The target was the large ribosomal subunit protein eL30 from the archaeal class Thermoprotei. The site lay across a basic helix carrying Lys26 and Arg27, the neighbouring strand residue Ile23, and a loop running from Lys81 to Ser86.

Target sequence: MSSKTVSLDDEIRLLIKTGKVIIGAKRAVRALKIGKAKGVVIADKIPPWIEGDVLYYAKLGGVKVIRYGKTSYELGTTCGKPFPISTIAILDPGESRLLEEGE

The binder was a 123-residue nanobody, numbered sequentially rather than by an antibody scheme.

Starting sequence: QVQLQESGGGLVQAGGSLRLSCTASGRTSSIYYVGWFRQAPGKEREFVATVFLPNGATDYADSVKGRFTISRDNAKNTVYLQMNSLKPEDTAVYYCAADDEKDPPEGDQYEYWGQGTQVTVSS

Its CDR1 and CDR2 met the target around Phe83, while CDR3 reached across loop, strand and helix. All structures were predicted, and every binding call was computed from their interfaces rather than measured. Each trial made swaps in the baseline, the best binder so far.

## Trial 1: P104F, Q109G

In CDR3, Pro104 rested against target Ile23, Phe83 and Ile85, while Gln109 only grazed the target. With P104F and Q109G, predicted association was favored over the start, making this the baseline.

Phe104 lay against target Lys81, Phe83 and Ile85 and formed a backbone hydrogen bond with Pro84, although binder Asp99 lost its salt bridge to Arg27. Unlike proline, phenylalanine offers both an aromatic face and a backbone NH, which may have helped.

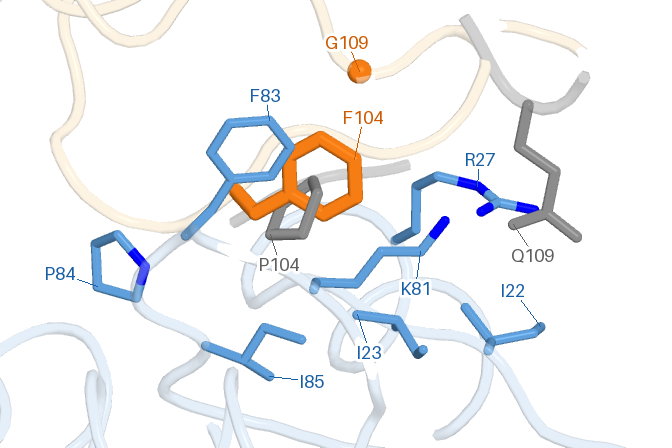
P104F and Q109G near target Arg27, Lys81, Phe83 and Ile85, with old side chains gray, new ones orange and target residues blue. The close-ups each come from a single predicted structure, whose polar contacts are dashed; the text counts only contacts that most of the models share.

## Trial 2: I31L, A57S, K102E

Ile31 in CDR1 had no steady partner, Ala57 in CDR2 touched target Pro82 and Phe83, and Lys102 in CDR3 touched Pro84. The predicted call was enhanced binding, and all three swaps were kept.

Glu102 retained Pro84 and added a hydrogen bond to target Tyr73. Ser57 kept only Pro82, and Leu31 remained uninvolved. Trading a positive charge for a hydrogen-bond acceptor plausibly suited this basic site, though K102E was not tested alone.

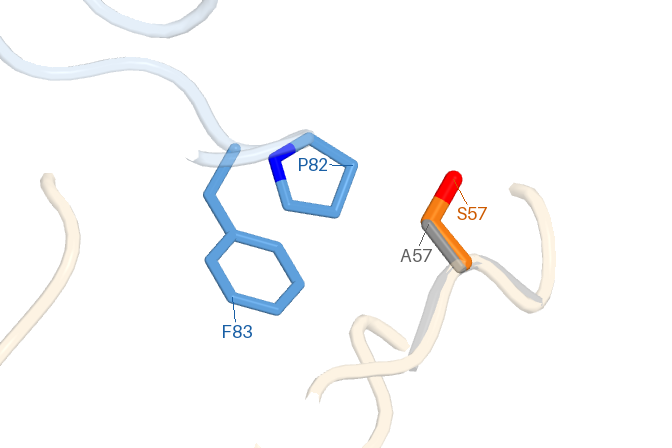
A57S beside target Pro82 and Phe83.

## Trial 3: E106P, G109Q

In CDR3, Glu106 touched target Ile23 and formed a salt bridge with Arg27, while Gly109's backbone hydrogen-bonded to Lys26. Scoring suggested much poorer binding, so the baseline stayed.

Pro106 kept Ile23, but the salt bridge and hydrogen bond disappeared, as did the bridges from binder Asp99 and Asp108 to the helix. Both swaps restrict the backbone, which may have unsettled CDR3.

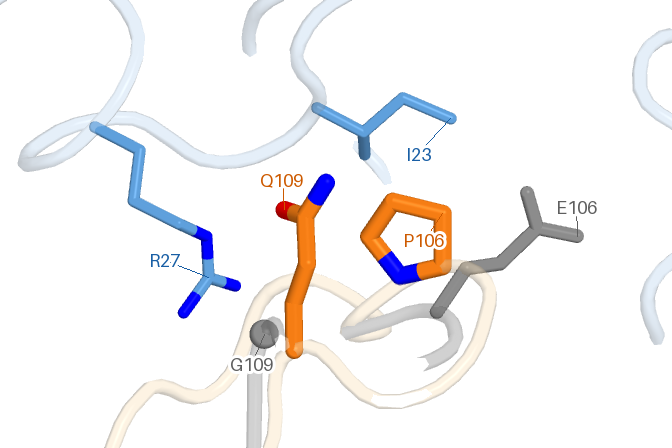
E106P and G109Q near target Ile23 and Arg27, with the old binder laid onto the new pose.

## Trial 4: Y33I, E101Q, G109Q

Tyr33 in CDR1 leaned on target Phe83, while Glu101 and Gly109 in CDR3 engaged Lys26. Predicted association was strongly disfavored relative to the baseline.

The binder could not be placed reliably, leaving no new contacts to read. Losing an aromatic ring, a negative charge or glycine's flexibility could each have mattered.

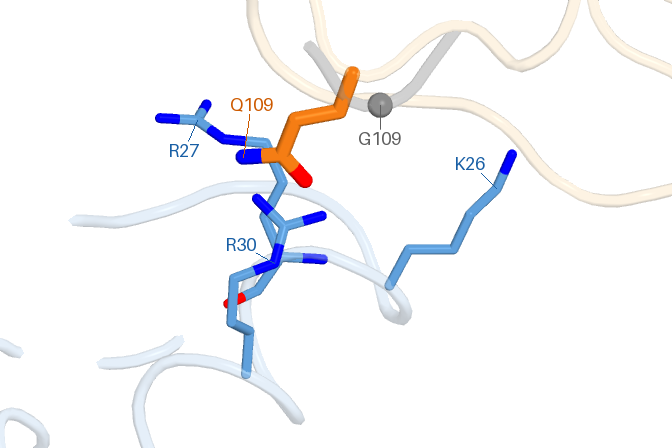
G109Q near target Lys26, Arg27 and Arg30, with the variant laid onto the earlier pose.

## Trial 5: Y33H, F104P

Tyr33 and Phe104 both contacted target Phe83, with Phe104 also engaging Lys81, Pro84 and Ile85. The predicted call was sharply reduced binding.

No dependable pose emerged. Proline cannot donate a backbone hydrogen bond, but the starting design had docked with Pro104, so the smaller, more polar His33 probably contributed.

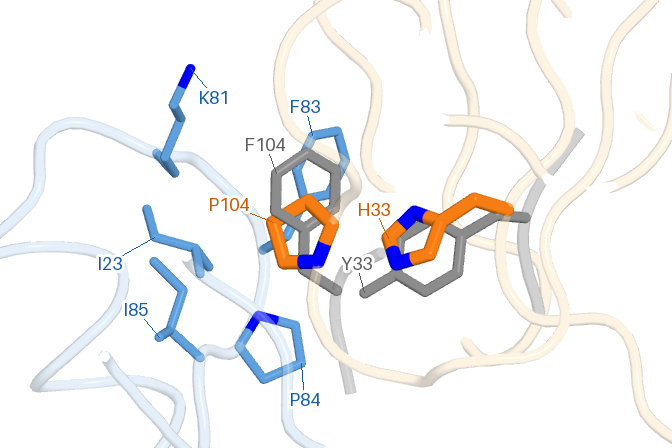
F104P and Y33H around target Lys81, Phe83, Pro84 and Ile85.

## Trial 6: F104Y, E106A

Phe104 sat against the target's Phe83 loop, and Glu106 engaged Ile23 and Arg27. Scoring suggested better binding, and the pair joined the baseline.

Tyr104 preserved phenylalanine's contacts, while Ala106 kept Ile23 without the salt bridge. That bridge was evidently dispensable, but the contacts did not explain the gain.

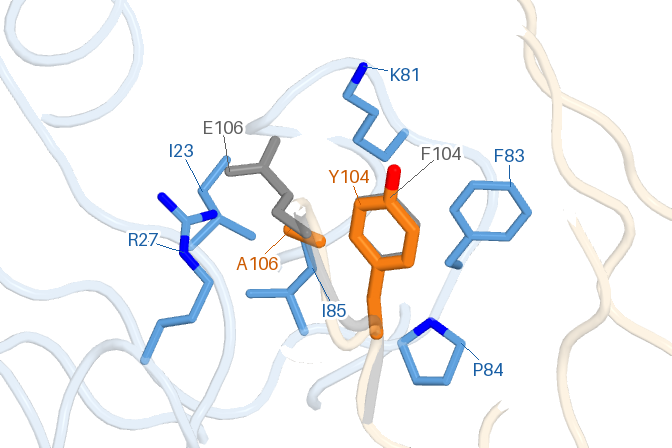
F104Y and E106A near target Ile23, Arg27, Lys81, Phe83 and Ile85.

## Trial 7: F52V, Y104H

Phe52 in CDR2 touched target Tyr73, Phe83 and Pro84, and Tyr104 lay along the same loop from Lys81 to Ile85. The modelled association was heavily disfavored against the baseline.

The variant's placement was uncertain. Shrinking both aromatic side chains probably left too little nonpolar surface around target Phe83.

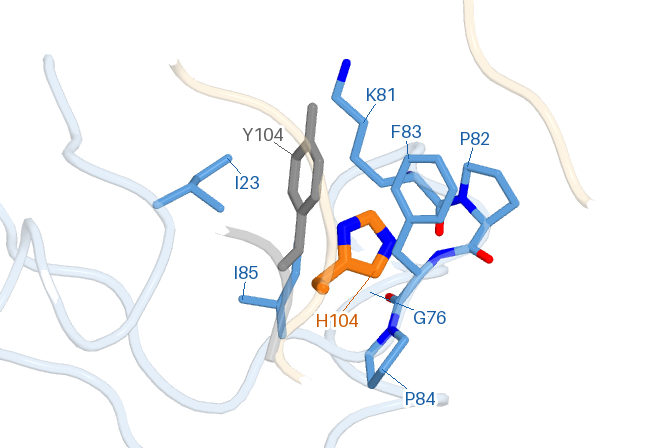
Y104H near target Lys81, Phe83 and Ile85, with the variant laid onto the earlier pose.

## Trial 8: Y33L, E102F

Tyr33 touched target Phe83, while Glu102 hydrogen-bonded to Tyr73 and touched Pro84. Binding was predicted to fall steeply.

The model found no convincing arrangement. Leucine lacks tyrosine's flat ring and phenylalanine cannot replace glutamate's hydrogen bond, so either swap might have been responsible.

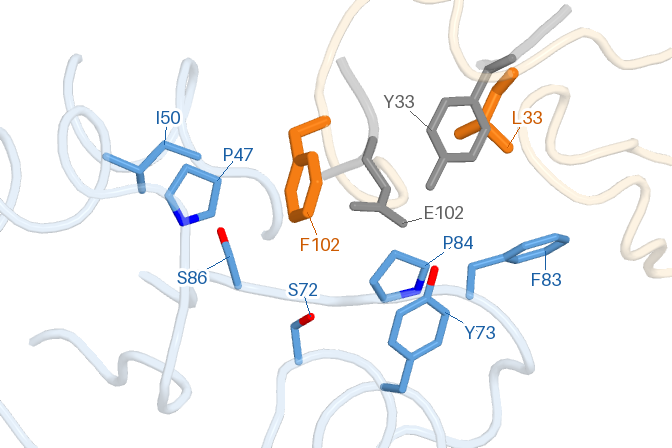
E102F and Y33L near target Tyr73, Phe83 and Pro84.

## Trial 9: D99L, A106K, D108S

In CDR3, Asp99 formed a salt bridge with target Lys26, Asp108 bridged Arg27 and Arg30, and Ala106 touched Ile23. Scoring pointed to far poorer binding.

No trustworthy complex was obtained. Removing acids and adding a lysine likely spoiled the charge match with the basic helix.

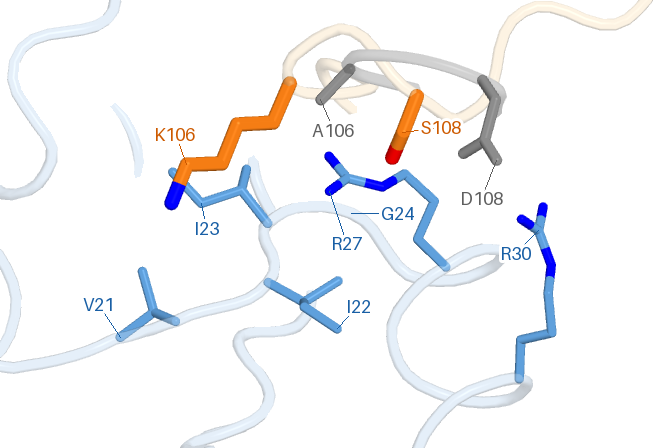
A106K and D108S near target Ile23, Arg27 and Arg30, with the variant laid onto the earlier pose.

## Trial 10: S57A, A106Y

Ser57 touched target Pro82, and Ala106 touched Ile23. For this variant, predicted association fell well below the baseline.

Ala57 regained Phe83 and Tyr106 reached Lys81, but binder Asp108 lost its salt bridges and Gly109 its hydrogen bond. Since Ala57 had served in earlier baselines, the likelier cause was the bulky ring shifting CDR3 away from the helix.

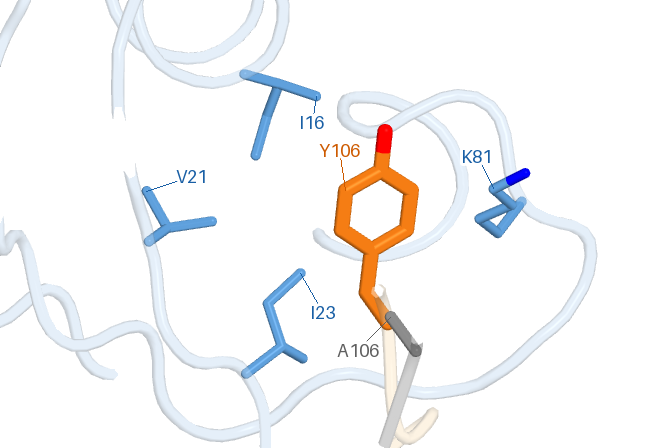
A106Y near target Ile23 and Lys81, with the old binder laid onto the new pose.

## Trial 11: D59L, D99V, E102W

Asp59 in CDR2 touched target Phe83 and bridged Lys81, Asp99 bridged Lys26, and Glu102 hydrogen-bonded to Tyr73. The predicted call was greatly reduced binding.

Leu59 kept only Phe83, Val99 had no steady partner, and Trp102 spread over target Pro47, Ser72, Tyr73 and Pro84. The added nonpolar contact apparently could not repay the lost salt bridges and hydrogen bond.

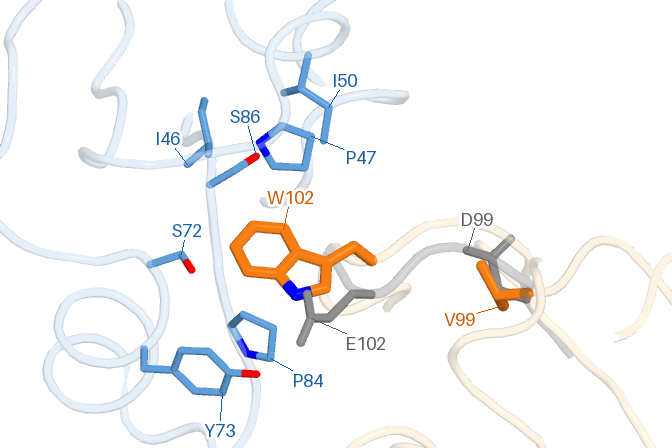
E102W and D99V, with target Pro47, Ser72, Tyr73 and Pro84.

## Trial 12: S57T, G107S

Ser57 touched target Pro82, while Gly107 in CDR3 brushed Arg27. Scoring suggested poorer binding, though by a moderate margin.

Thr57 added Phe83, Ser107 made no lasting contact, and binder Asp108 settled against Arg27. These changes did not account for the decline; losing glycine's backbone freedom was one possibility.

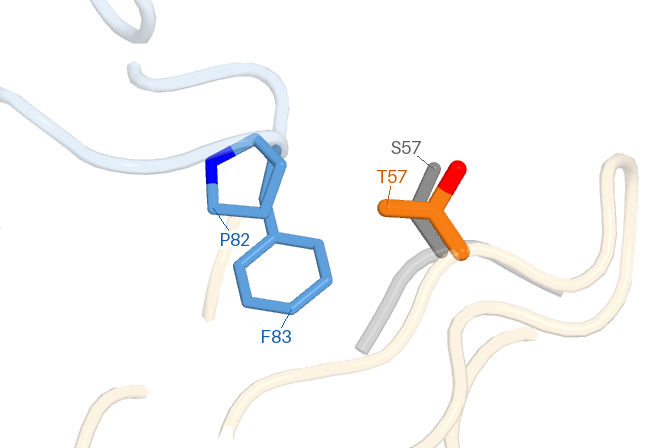
S57T beside target Pro82 and Phe83.

## Trial 13: T50A, P105T

Thr50 in CDR2 touched target Phe83, and Pro105 in CDR3 skimmed Ile23 and Arg27. The computed association was strongly disfavored relative to the baseline.

Ala50 scarcely reached Phe83 and Thr105 remained peripheral. Binder Glu102 lost Pro84, and Asp108 lost its bridge to Arg30. Proline may have been holding CDR3 in shape, though its role could not be separated from Thr50's.

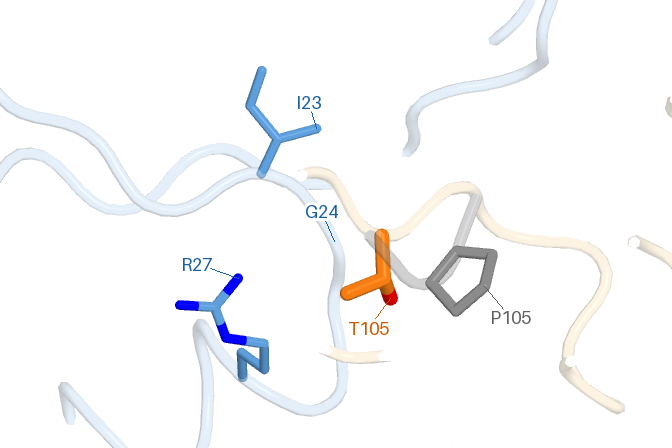
P105T near target Ile23, Gly24 and Arg27.

## Trial 14: T58F, A106I

Thr58 in CDR2 lay at the fringe of target Pro82 and Phe83, and Ala106 touched Ile23. The prediction called for much weaker binding.

Neither new side chain gained a partner, while binder Phe52 lost Tyr73, Ser57 lost Pro82 and Asp99 lost its bridge to Lys26. The extra bulk may have nudged the whole pose.

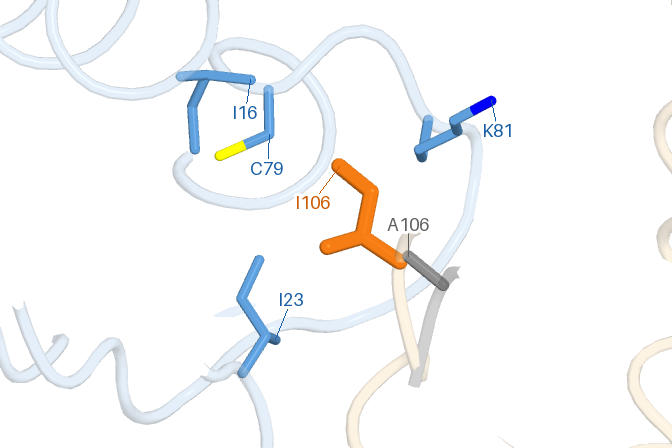
A106I near target Ile23 and Lys81, with the old binder laid onto the new pose.

## Trial 15: Y33V, D59Y

Tyr33 and Asp59 both touched target Phe83, and Asp59 also bridged Lys81. Scoring indicated far poorer binding.

The pose was unreliable, as with every replacement of Tyr33. That pattern suggested its ring mattered, although losing Asp59's charge could also have hurt.

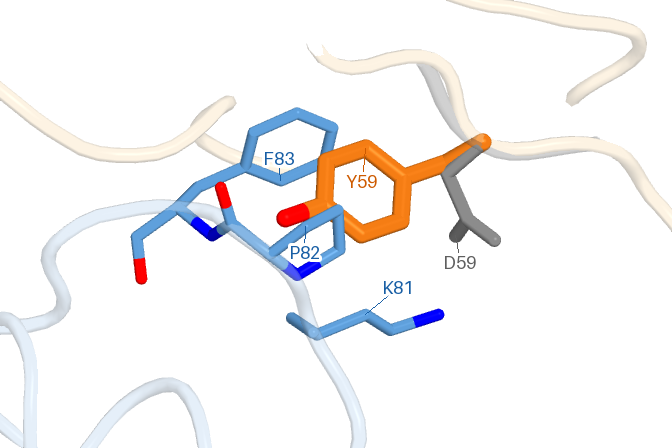
D59Y near target Lys81, Pro82 and Phe83, with the variant laid onto the earlier pose.

## Trial 16: T50A, A106F

Thr50 touched target Phe83, and Ala106 touched Ile23. Predicted association for the pair was well short of the baseline.

Ala50 kept Phe83, and Phe106 added Lys81 and a backbone hydrogen bond to Arg27. As in the other T50A variant, binder Glu102 lost Pro84 and Asp108 lost Arg30, so the smaller residue at 50 may have been as costly as the ring.

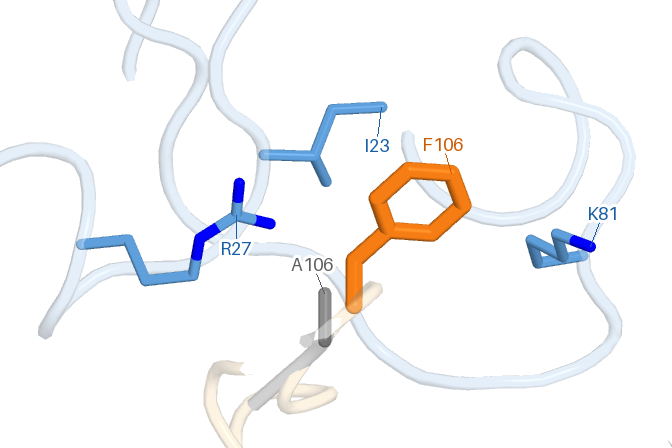
A106F near target Ile23, Arg27 and Lys81.

## Trial 17: S57G, T58P

Ser57 touched target Pro82, and Thr58 grazed Pro82 and Phe83. The predicted call was a large reduction in binding.

Both new residues made only glancing contact. Binder Asn55 gained a hydrogen bond to Pro82's backbone, but Thr50 lost Phe83, and Tyr104 lost Lys81 and its hydrogen bond with Pro84. Adjacent glycine and proline probably reshaped CDR2 and disturbed the grip on that loop.

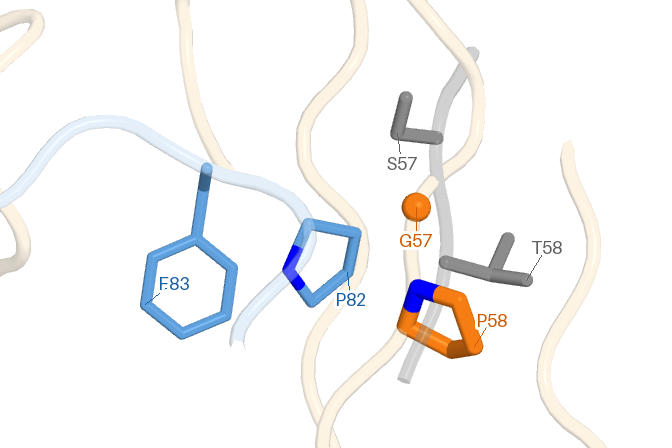
S57G and T58P beside target Pro82 and Phe83.

## What the predictions favored

The best design came from trial 6 and carried I31L, A57S, K102E, P104Y, E106A and Q109G. Its interface was modelled confidently, with predicted binding far better than the start's.

Final sequence: QVQLQESGGGLVQAGGSLRLSCTASGRTSSLYYVGWFRQAPGKEREFVATVFLPNGSTDYADSVKGRFTISRDNAKNTVYLQMNSLKPEDTAVYYCAADDEEDYPAGDGYEYWGQGTQVTVSS

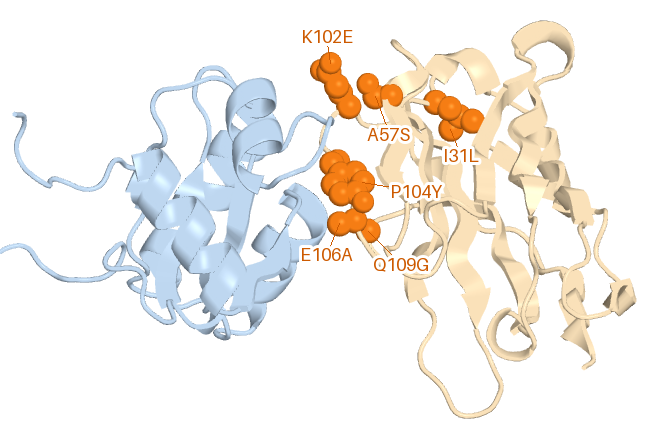
The final complex, with the target pale blue, the binder pale orange and side chains differing from the start as orange spheres.

Swaps always came in groups, so individual preferences remained inferences. The predictions favored surrounding target Phe83 with aromatic binder residues: Tyr33, Phe52 and Tyr or Phe at 104, whose backbone bonded with Pro84. Thr50 and a small residue at 57 completed that patch.

They also favored acids facing the target's positive charges: Asp59 at Lys81, Asp99 and Glu101 at Lys26, and Asp108 at Arg27 and Arg30. Binder Glu102 and Asp103 supplied hydrogen bonds to Tyr73 and Ser86, Ala106 suited Ile23, and Gly109 bonded to Lys26 through its backbone.

The predictions argued against shrinking the aromatics, trading acids for hydrophobes, placing large nonpolar residues at 106, and altering the final CDR3's glycines or proline, even when new contacts appeared.